A tyrosine on a target helix, with histidines, an arginine and a lysine for neighbours, marks the middle of the site examined here. The target is a DUF1642 domain-containing protein from Apophysomyces, and the binder is a helical miniprotein of 90 residues.

Target sequence: MAQIETYPIPQFTQSEADKAFAEVLSNLKPTREDHARAPIEEAFNWTELAQQLGSDLEGTWYIAWFQSQQKPEFDAALMDDIHDAVYSAAKEGQGLLKFWYGDKDHERVGLALSFWISHEAAKKIIRSPIHARAYKHHGQFYDQYKIKRYHLAKKAGELGFHFEEF

Starting binder: MFEGLENYSEEGIVEAFNEVAEELEKVIADESVSADEIYEILKETMQFIVEALEVIMDKGYTSKELQKAYERLFNVYEALEKKYAELEDQ

A model of the two together, with the target as the first chain:
Amino acid sequence: MAQIETYPIPQFTQSEADKAFAEVLSNLKPTREDHARAPIEEAFNWTELAQQLGSDLEGTWYIAWFQSQQKPEFDAALMDDIHDAVYSAAKEGQGLLKFWYGDKDHERVGLALSFWISHEAAKKIIRSPIHARAYKHHGQFYDQYKIKRYHLAKKAGELGFHFEEF
Amino acid sequence: MFEGLENYSEEGIVEAFNEVAEELEKVIADESVSADEIYEILKETMQFIVEALEVIMDKGYTSKELQKAYERLFNVYEALEKKYAELEDQ
Repeated sequence: MAQIETYPIPQFTQSEADKAFAEVLSNLKPTREDHARAPIEEAFNWTELAQQLGSDLEGTWYIAWFQSQQKPEFDAALMDDIHDAVYSAAKEGQGLLKFWYGDKDHERVGLALSFWISHEAAKKIIRSPIHARAYKHHGQFYDQYKIKRYHLAKKAGELGFHFEEF
Repeated sequence: MFEGLENYSEEGIVEAFNEVAEELEKVIADESVSADEIYEILKETMQFIVEALEVIMDKGYTSKELQKAYERLFNVYEALEKKYAELEDQ
């Protein structure tokens, strides 16, 4: 009885478009070695994923974009545990479609992307005590970091995605 | 506790974090504060924290001063959580 509150994991229903996108996101990969610094539209195999979704499918999604420079020495096991706690909960609730992160470059700069059924779904995780507890460790892991937000759209009749930073 | 966080500058949030941390330190030190009062303070403080985080993420605030103030606040929050748990076990 030491915990003040139990936060139920927010639950969502994935559409057929969401499920299809989550499936092709298993094939998400960078197409540039400098993907952590490149514009998001140019850094990944988006055309291949859109082809895999097919021309008729349409949907809209949210991307949380996180670029960081890791400290030269940090507790990697702790970082992994914290990330697992947050992203496992988000995946269980079906709001999170994919969490992707790449290798760090020679300056320890890397990119993490999380893909969500909507900005609202991501915000419910941000407003959770699980995320709040995880966030306190950012100063222990990173020398610096940058956050961006994108709406992502696929339209019927197209074999590509539209990105809007907001 | 704090209203209109979406209108705060990054430095304003840092000041708010430090102000709340100081208030929690006073609560921890005050032996006359009941478990029920501590519970309500913890609840209100967590609400403030998550609302501030939403603003931080929406605006991309990432300064080292912000990270330090957040870490300080959350450590004090956890200390107050521990005090609450100890009072409830009695």

That tyrosine is the target's Tyr135, and the binder's second and third helices both rest on it. All structures and outcomes here come from computational prediction, so real binding may differ. Each step alters the baseline, meaning the best design so far, and its changes are carried forward only if they improve on it.

What does p.Glu71Gln do in helix 3, where the binder's glutamate hydrogen-bonds to target Gln140?

Result: The variant underperforms in silico. Gln71 only grazes target Lys136 and Gln140, and the hydrogen bond is gone. A charged carboxylate is probably the better acceptor here, especially beside a lysine.

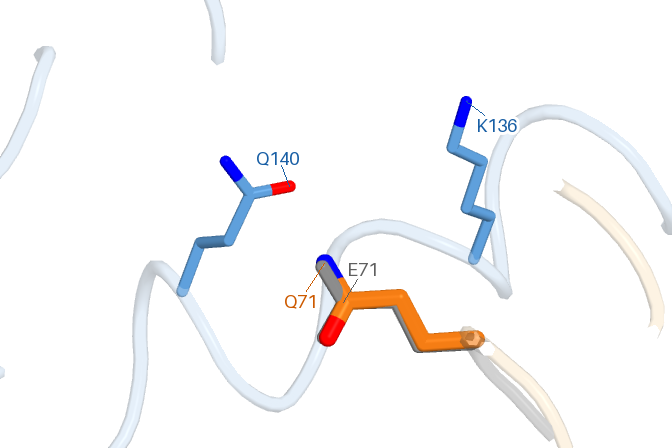
The p.Glu71Gln change near target Lys136 and Gln140, with the old side chain in gray, the new one in orange and target residues in blue. These views use one predicted model apiece and draw its polar contacts as dashes; the discussion ignores those that don't recur across predictions.

How does p.Ile28Val fare, shortening a helix 1 residue that has no lasting contact with the target?

Result: It is predicted to be tolerated, without gain. Val28 also stays clear of the target. Binder Met57 loses its contact with target Tyr135, at no evident cost.

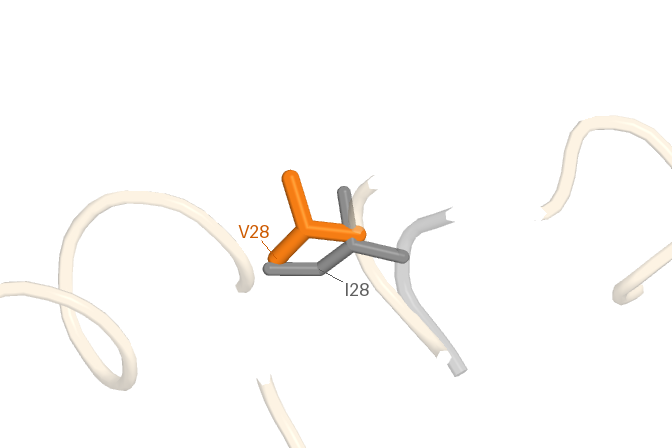
The p.Ile28Val change, with no target residue near enough to draw.

What follows from p.Val50Tyr/p.Gln67Lys? The binder's valine in helix 2 lies against target Arg127, and its glutamine in helix 3 against target Tyr145.

Result: The pair is predicted to be severely damaging. Tyr50 covers target Arg127, Ser128 and Pro129, and Lys67 meets target His138 and Tyr145, but the binder shifts and its Met46 leaves target Pro129. The tyrosine may be hard to accommodate, or the lysine may be unwelcome on a basic surface; the two effects cannot be separated.

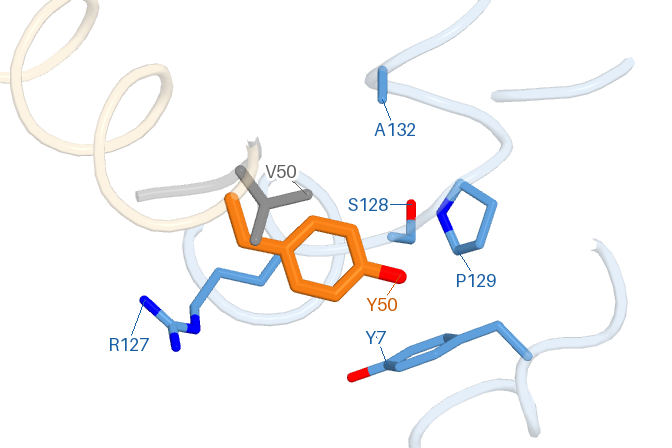
The p.Val50Tyr change among target Tyr7, Arg127, Ser128, Pro129 and Ala132.

Binder Lys64 brushes target Asp143, while Glu81 touches target Ile4 and forms a salt bridge with Arg133. What happens with p.Lys64Ile/p.Glu81Arg?

Result: This design falls far below the baseline in silico. Ile64 makes no stable contact, and Arg81 pairs with target Glu5 instead. Placing a positive charge near target Arg133 is a plausible cause, although losing the lysine may contribute.

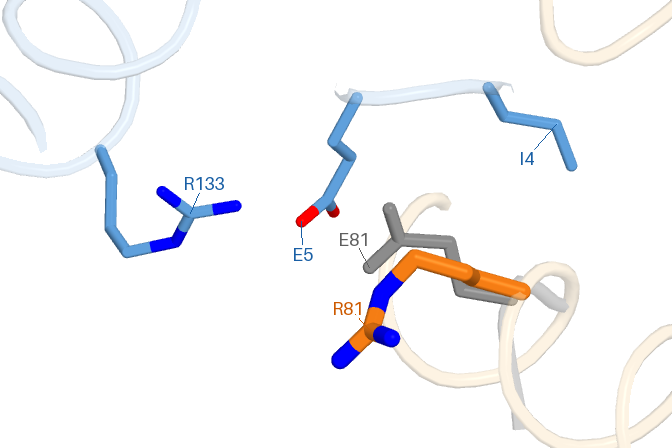
The p.Glu81Arg change with target Ile4, Glu5 and Arg133.

Near the end of helix 3, binder Tyr84 leans on target Ile4. What is the effect of p.Tyr84Thr?

Result: The prediction is essentially unchanged. The smaller threonine no longer holds on to the target, which suggests that this peripheral contact contributes little.

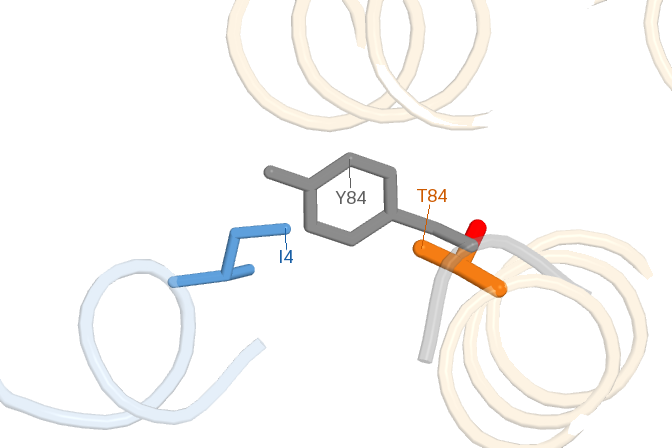
The p.Tyr84Thr change beside target Ile4.

And p.Glu78Gln, at a helix 3 glutamate that forms salt bridges with target Arg133 and Lys136?

Result: The change is predicted to be highly damaging. Gln78 keeps just a hydrogen bond to Lys136, and binder Thr62 loses contact with target Ile147. Glutamine is nearly the same size as glutamate, so the likely loss is the negative charge between two basic side chains.

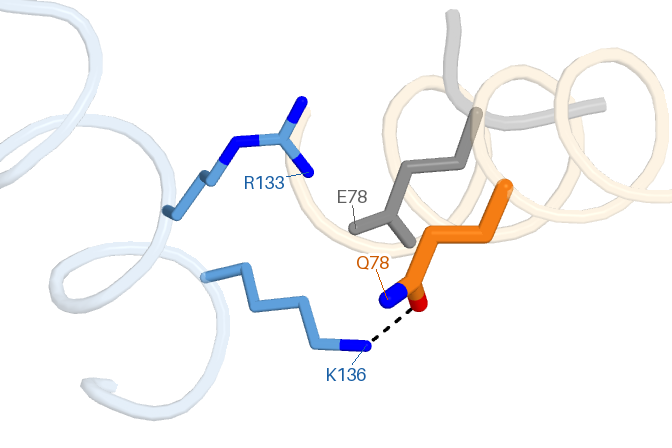
The p.Glu78Gln change with target Arg133 and Lys136.

What does p.Val50Phe do on its own, replacing the binder valine that rests on target Arg127?

Result: It outperforms the starting design in silico and becomes the baseline. Phe50 spreads across target Arg127, Ser128 and Pro129, probably burying more surface than valine can. Tyrosine reaches the same residues, so the earlier setback may stem from its hydroxyl or from the accompanying Lys67.

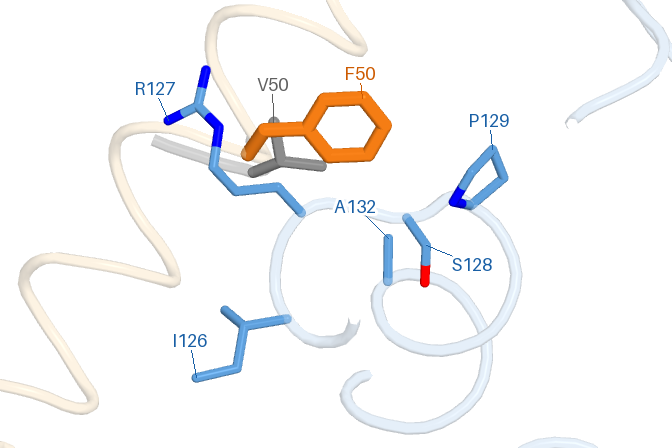
The p.Val50Phe change with target Ile126, Arg127, Ser128, Pro129 and Ala132.

In helix 2, binder Glu51 just reaches target Arg127, and Met57 sits against target Ile126 and Tyr135. How does p.Glu51Asp/p.Met57Tyr compare?

Result: The pair is predicted to be advantageous, and both changes join Phe50 in the baseline. Asp51 forms a salt bridge with Arg127. Tyr57 contacts target Ile126, His131, Tyr135 and Ile147 and hydrogen-bonds to His131. Further hydrogen bonds link binder Tyr39 to the backbone of target Gln3, and the backbone of binder Phe50 to Arg127. The gain could come from the better-placed acid, from a ring that fills a partly polar hollow, or from both.

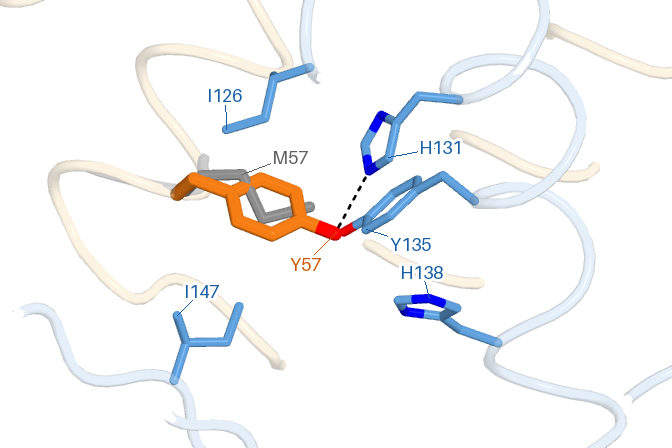
The p.Met57Tyr change among target Ile126, His131, Tyr135, His138 and Ile147.

What comes of p.Phe74Asn/p.Glu78Trp? Binder Phe74 lies over target Ala132, Arg133 and Lys136, and Glu78 pairs with the last two.

Result: The variant underperforms by a wide margin in silico. It cannot be placed reliably on the target, so its contacts are unknown. Losing the Glu78 charge is already costly by itself, and removing the neighbouring nonpolar ring may add to the harm.

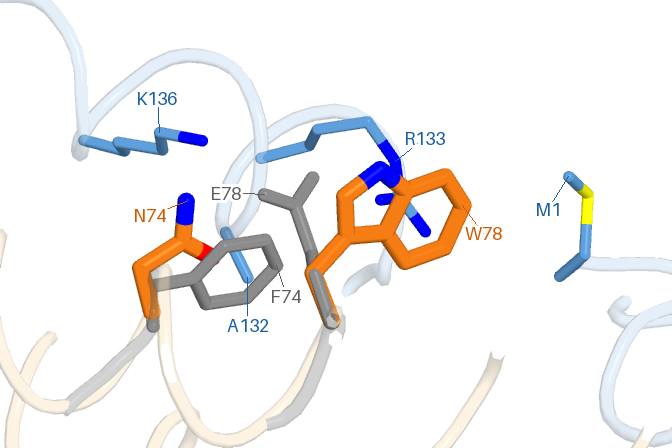
The p.Phe74Asn/p.Glu78Trp variant laid onto the baseline's pose, with target Met1, Ala132, Arg133 and Lys136.

Binder Tyr70 hydrogen-bonds to the backbone of target Ala132 and nestles against Tyr135 and Lys136. What does p.Tyr70Pro bring?

Result: Heavy damage is predicted. Pro70 retains only the Tyr135 contact. Binder Ile56 now touches that tyrosine too, but hydrogen bonds to target Gln3, Arg127 and Gly139 disappear. Proline lacks both the aromatic ring and the hydroxyl, and with no backbone amide hydrogen it may also distort helix 3.

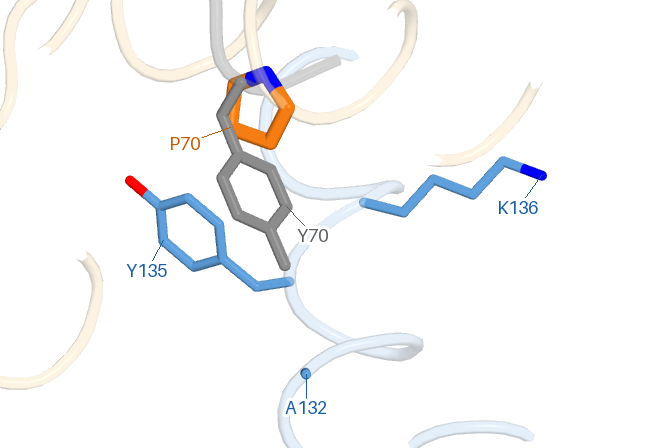
The p.Tyr70Pro change with target Ala132, Tyr135 and Lys136.

How about p.Tyr57Arg/p.Phe74Met? The first binder ring sits among target Ile126, His131, Tyr135 and Ile147, the second on target Ala132, Arg133 and Lys136.

Result: In silico this is far worse than the baseline, and no trustworthy arrangement of the complex emerges. Two flexible chains replace two rings, and one brings positive charge to a basic site. Either change could be responsible.

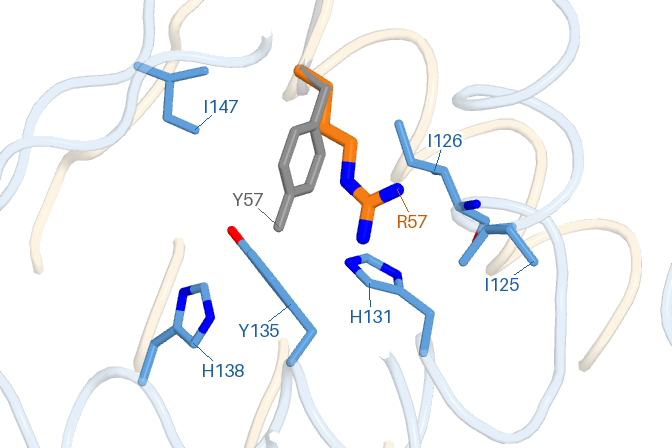
The p.Tyr57Arg change laid onto the baseline's pose, near target Ile126, His131, Tyr135, His138 and Ile147.

Does p.Ile49Val matter, at a helix 2 residue that skims target Ala132?

Result: It is predicted to be tolerated, and the baseline stays. Val49 skims the same alanine, so the missing methyl group seems unimportant. Elsewhere, binder Met46 gains contact with target Pro129, and Tyr39 loses its hydrogen bond to target Gln3.

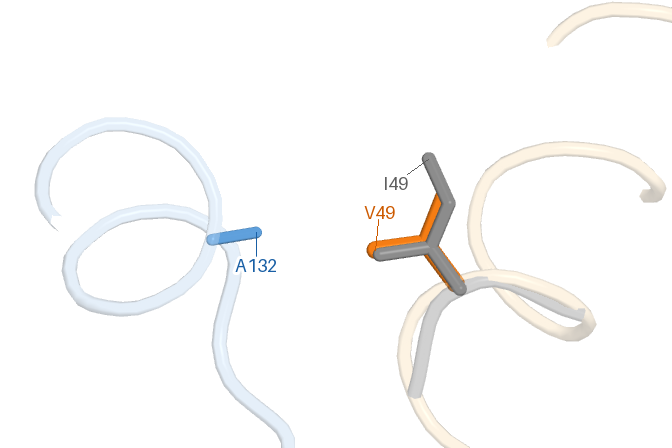
The p.Ile49Val change beside target Ala132.

Binder Leu66 in helix 3 makes glancing contact with target Tyr135. What does p.Leu66Ile do?

Result: The two designs come out about level in silico. Ile66 has no persistent target contact, and the bond from binder Tyr39 to target Gln3 again drops out. Neither interaction appears to bear much weight.

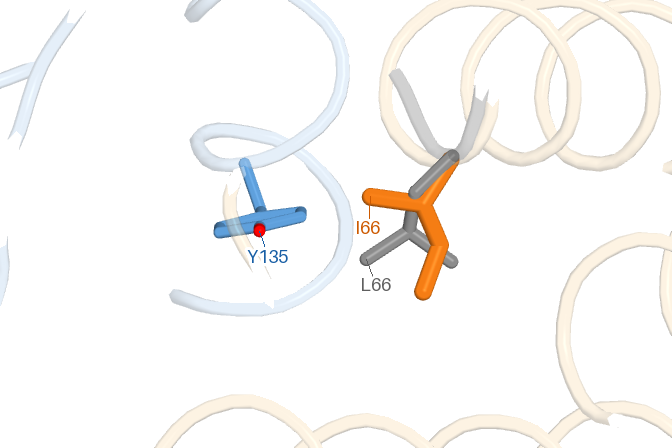
The p.Leu66Ile change beside target Tyr135.

What of p.Gln67Phe, where the binder's glutamine hydrogen-bonds to the backbone of target Gly139 and touches Tyr145?

Result: The swap is predicted to be neutral and is not kept. Phe67 contacts target Tyr135, His138, Gly139 and Tyr145, while binder Tyr57 trades target Ile147 for target Phe66. The broader packing may simply offset the lost hydrogen bond.

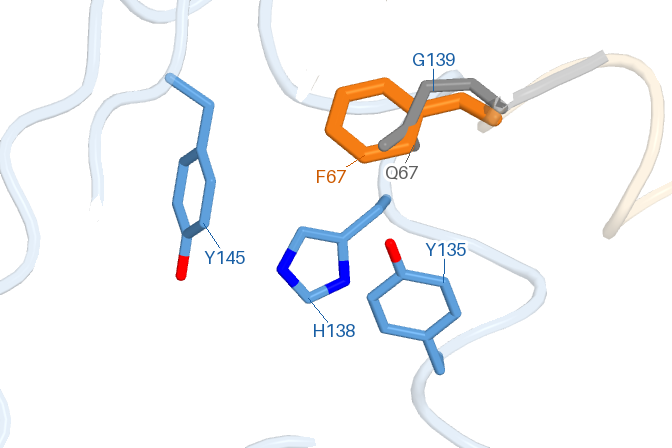
The p.Gln67Phe change among target Tyr135, His138, Gly139 and Tyr145.

Binder Asp51 pairs with target Arg127, and Phe74 covers target Ala132, Arg133 and Lys136. How does p.Asp51Asn/p.Phe74Tyr fare?

Result: Together they are predicted to be tolerated, with no advantage. Asn51 hydrogen-bonds to Arg127, and Tyr74 covers the same three residues. Binder Gln67 gains contact with target Tyr135 and His138, while the hydrogen bonds from binder Tyr39 and Phe50 and the salt bridge from Glu78 to target Arg133 are lost. A polar group at 51 and a ring at 74 may be enough.

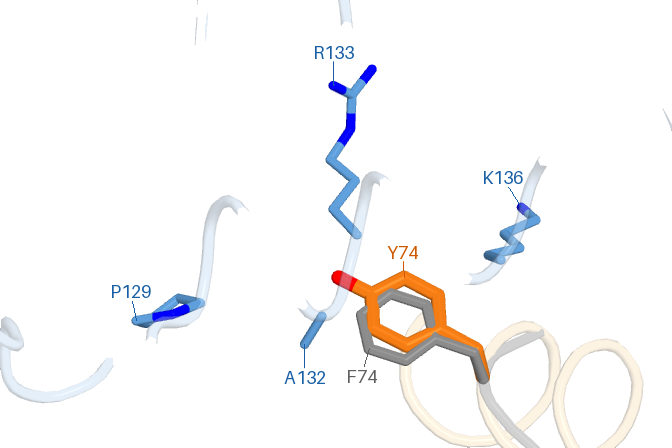
The p.Phe74Tyr change with target Pro129, Ala132, Arg133 and Lys136.

What happens with p.Asp51Glu/p.Tyr70Gln, which alters the binder's acid at target Arg127 and its ring at target Ala132, Tyr135 and Lys136?

Result: The combination is predicted to be very damaging, leaving no dependable binding mode to inspect. Earlier baselines dock with Glu51, so suspicion falls on the loss of Tyr70, in line with the proline variant, though this step does not isolate it.

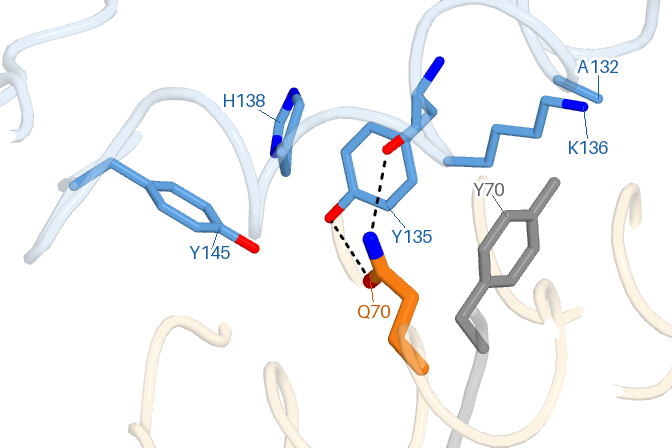
The p.Tyr70Gln change with target Ala132, Tyr135, Lys136, His138 and Tyr145.

In helix 2, binder Leu42 rests on target Ile4. What is the effect of p.Leu42Ile?

Result: It makes little difference in silico. Ile42 lets go of the target, and binder Met46 picks up target Tyr7. Binder Tyr39 and Glu81 lose their links to target Gln3 and Arg133, respectively. This end of the interface seems able to rearrange cheaply.

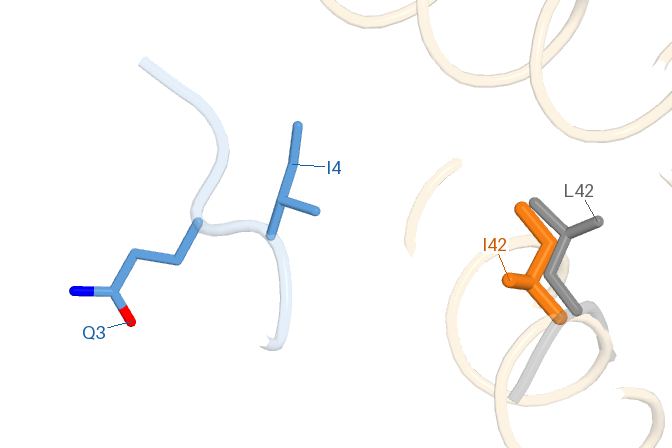
The p.Leu42Ile change near target Gln3 and Ile4.

How does p.Tyr77Lys turn out, at a helix 3 position with no regular target contact?

Result: The lysine is predicted to be tolerated but brings no improvement, and it likewise stays off the target. Binder Ile56 and Gln67 gain contacts with target Tyr135 and His138, respectively, while binder Tyr39, Glu71 and Glu81 lose their polar links. The contacts do not explain why losing the Glu71 bond is harmless here, though its charge does remain.

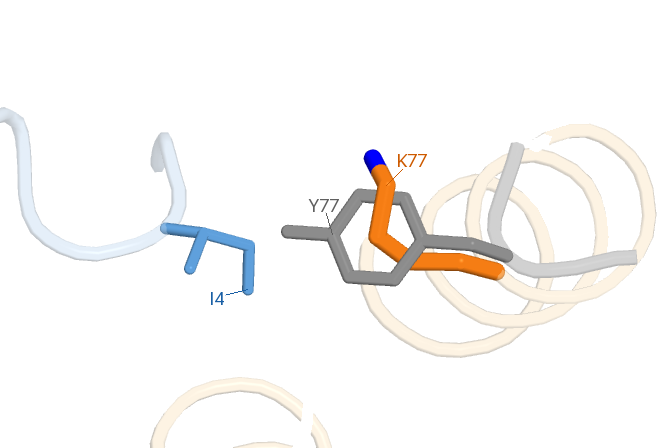
The p.Tyr77Lys change near target Ile4.

The best design overall carries p.Val50Phe/p.Glu51Asp/p.Met57Tyr. It far outperforms the start in silico, and its interface is predicted with confidence.

Final binder: MFEGLENYSEEGIVEAFNEVAEELEKVIADESVSADEIYEILKETMQFIFDALEVIYDKGYTSKELQKAYERLFNVYEALEKKYAELEDQ

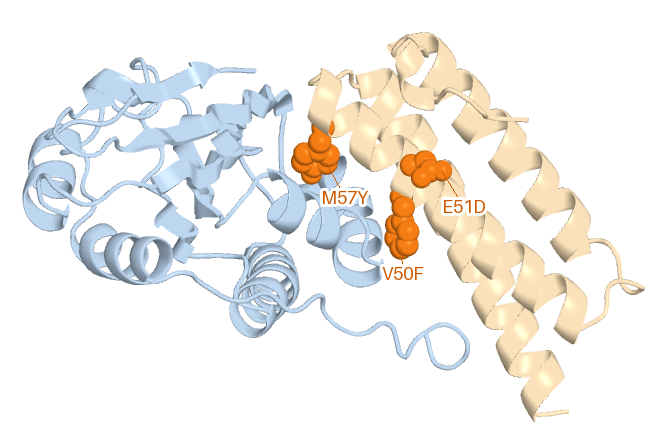
The whole final complex, with the target in pale blue, the binder in pale orange and the side chains changed by p.Val50Phe/p.Glu51Asp/p.Met57Tyr as orange spheres.

Against this target, the predictions favor a core of aromatic side chains bordered by acids. On the binder's helix 2, that means phenylalanine at 50 over target Arg127 to Pro129, and tyrosine at 57 beside target His131 and Tyr135, the latter's benefit seen only together with Asp51. On helix 3, they favor tyrosine at 70 and an aromatic ring at 74, along target Ala132 to Lys136, although the evidence for 74 comes entirely from paired changes.

Around that core, binder glutamates at 78 and, less strongly, 71 are preferred to their amides. An acid at 81 and a short acid or amide at 51 suit the target's arginines. Binder Glu54 and Asp58 also form modelled salt bridges, but remain untested. Positions 28, 42, 49, 66, 77 and 84 accept the substitutions tried, as 67 accepts phenylalanine, all without gain. The predictions argue against neutralizing Glu78, putting proline at 70 or stripping out the central rings, and they suggest caution with positive charge at 57, 67 or 81, facing an already basic surface.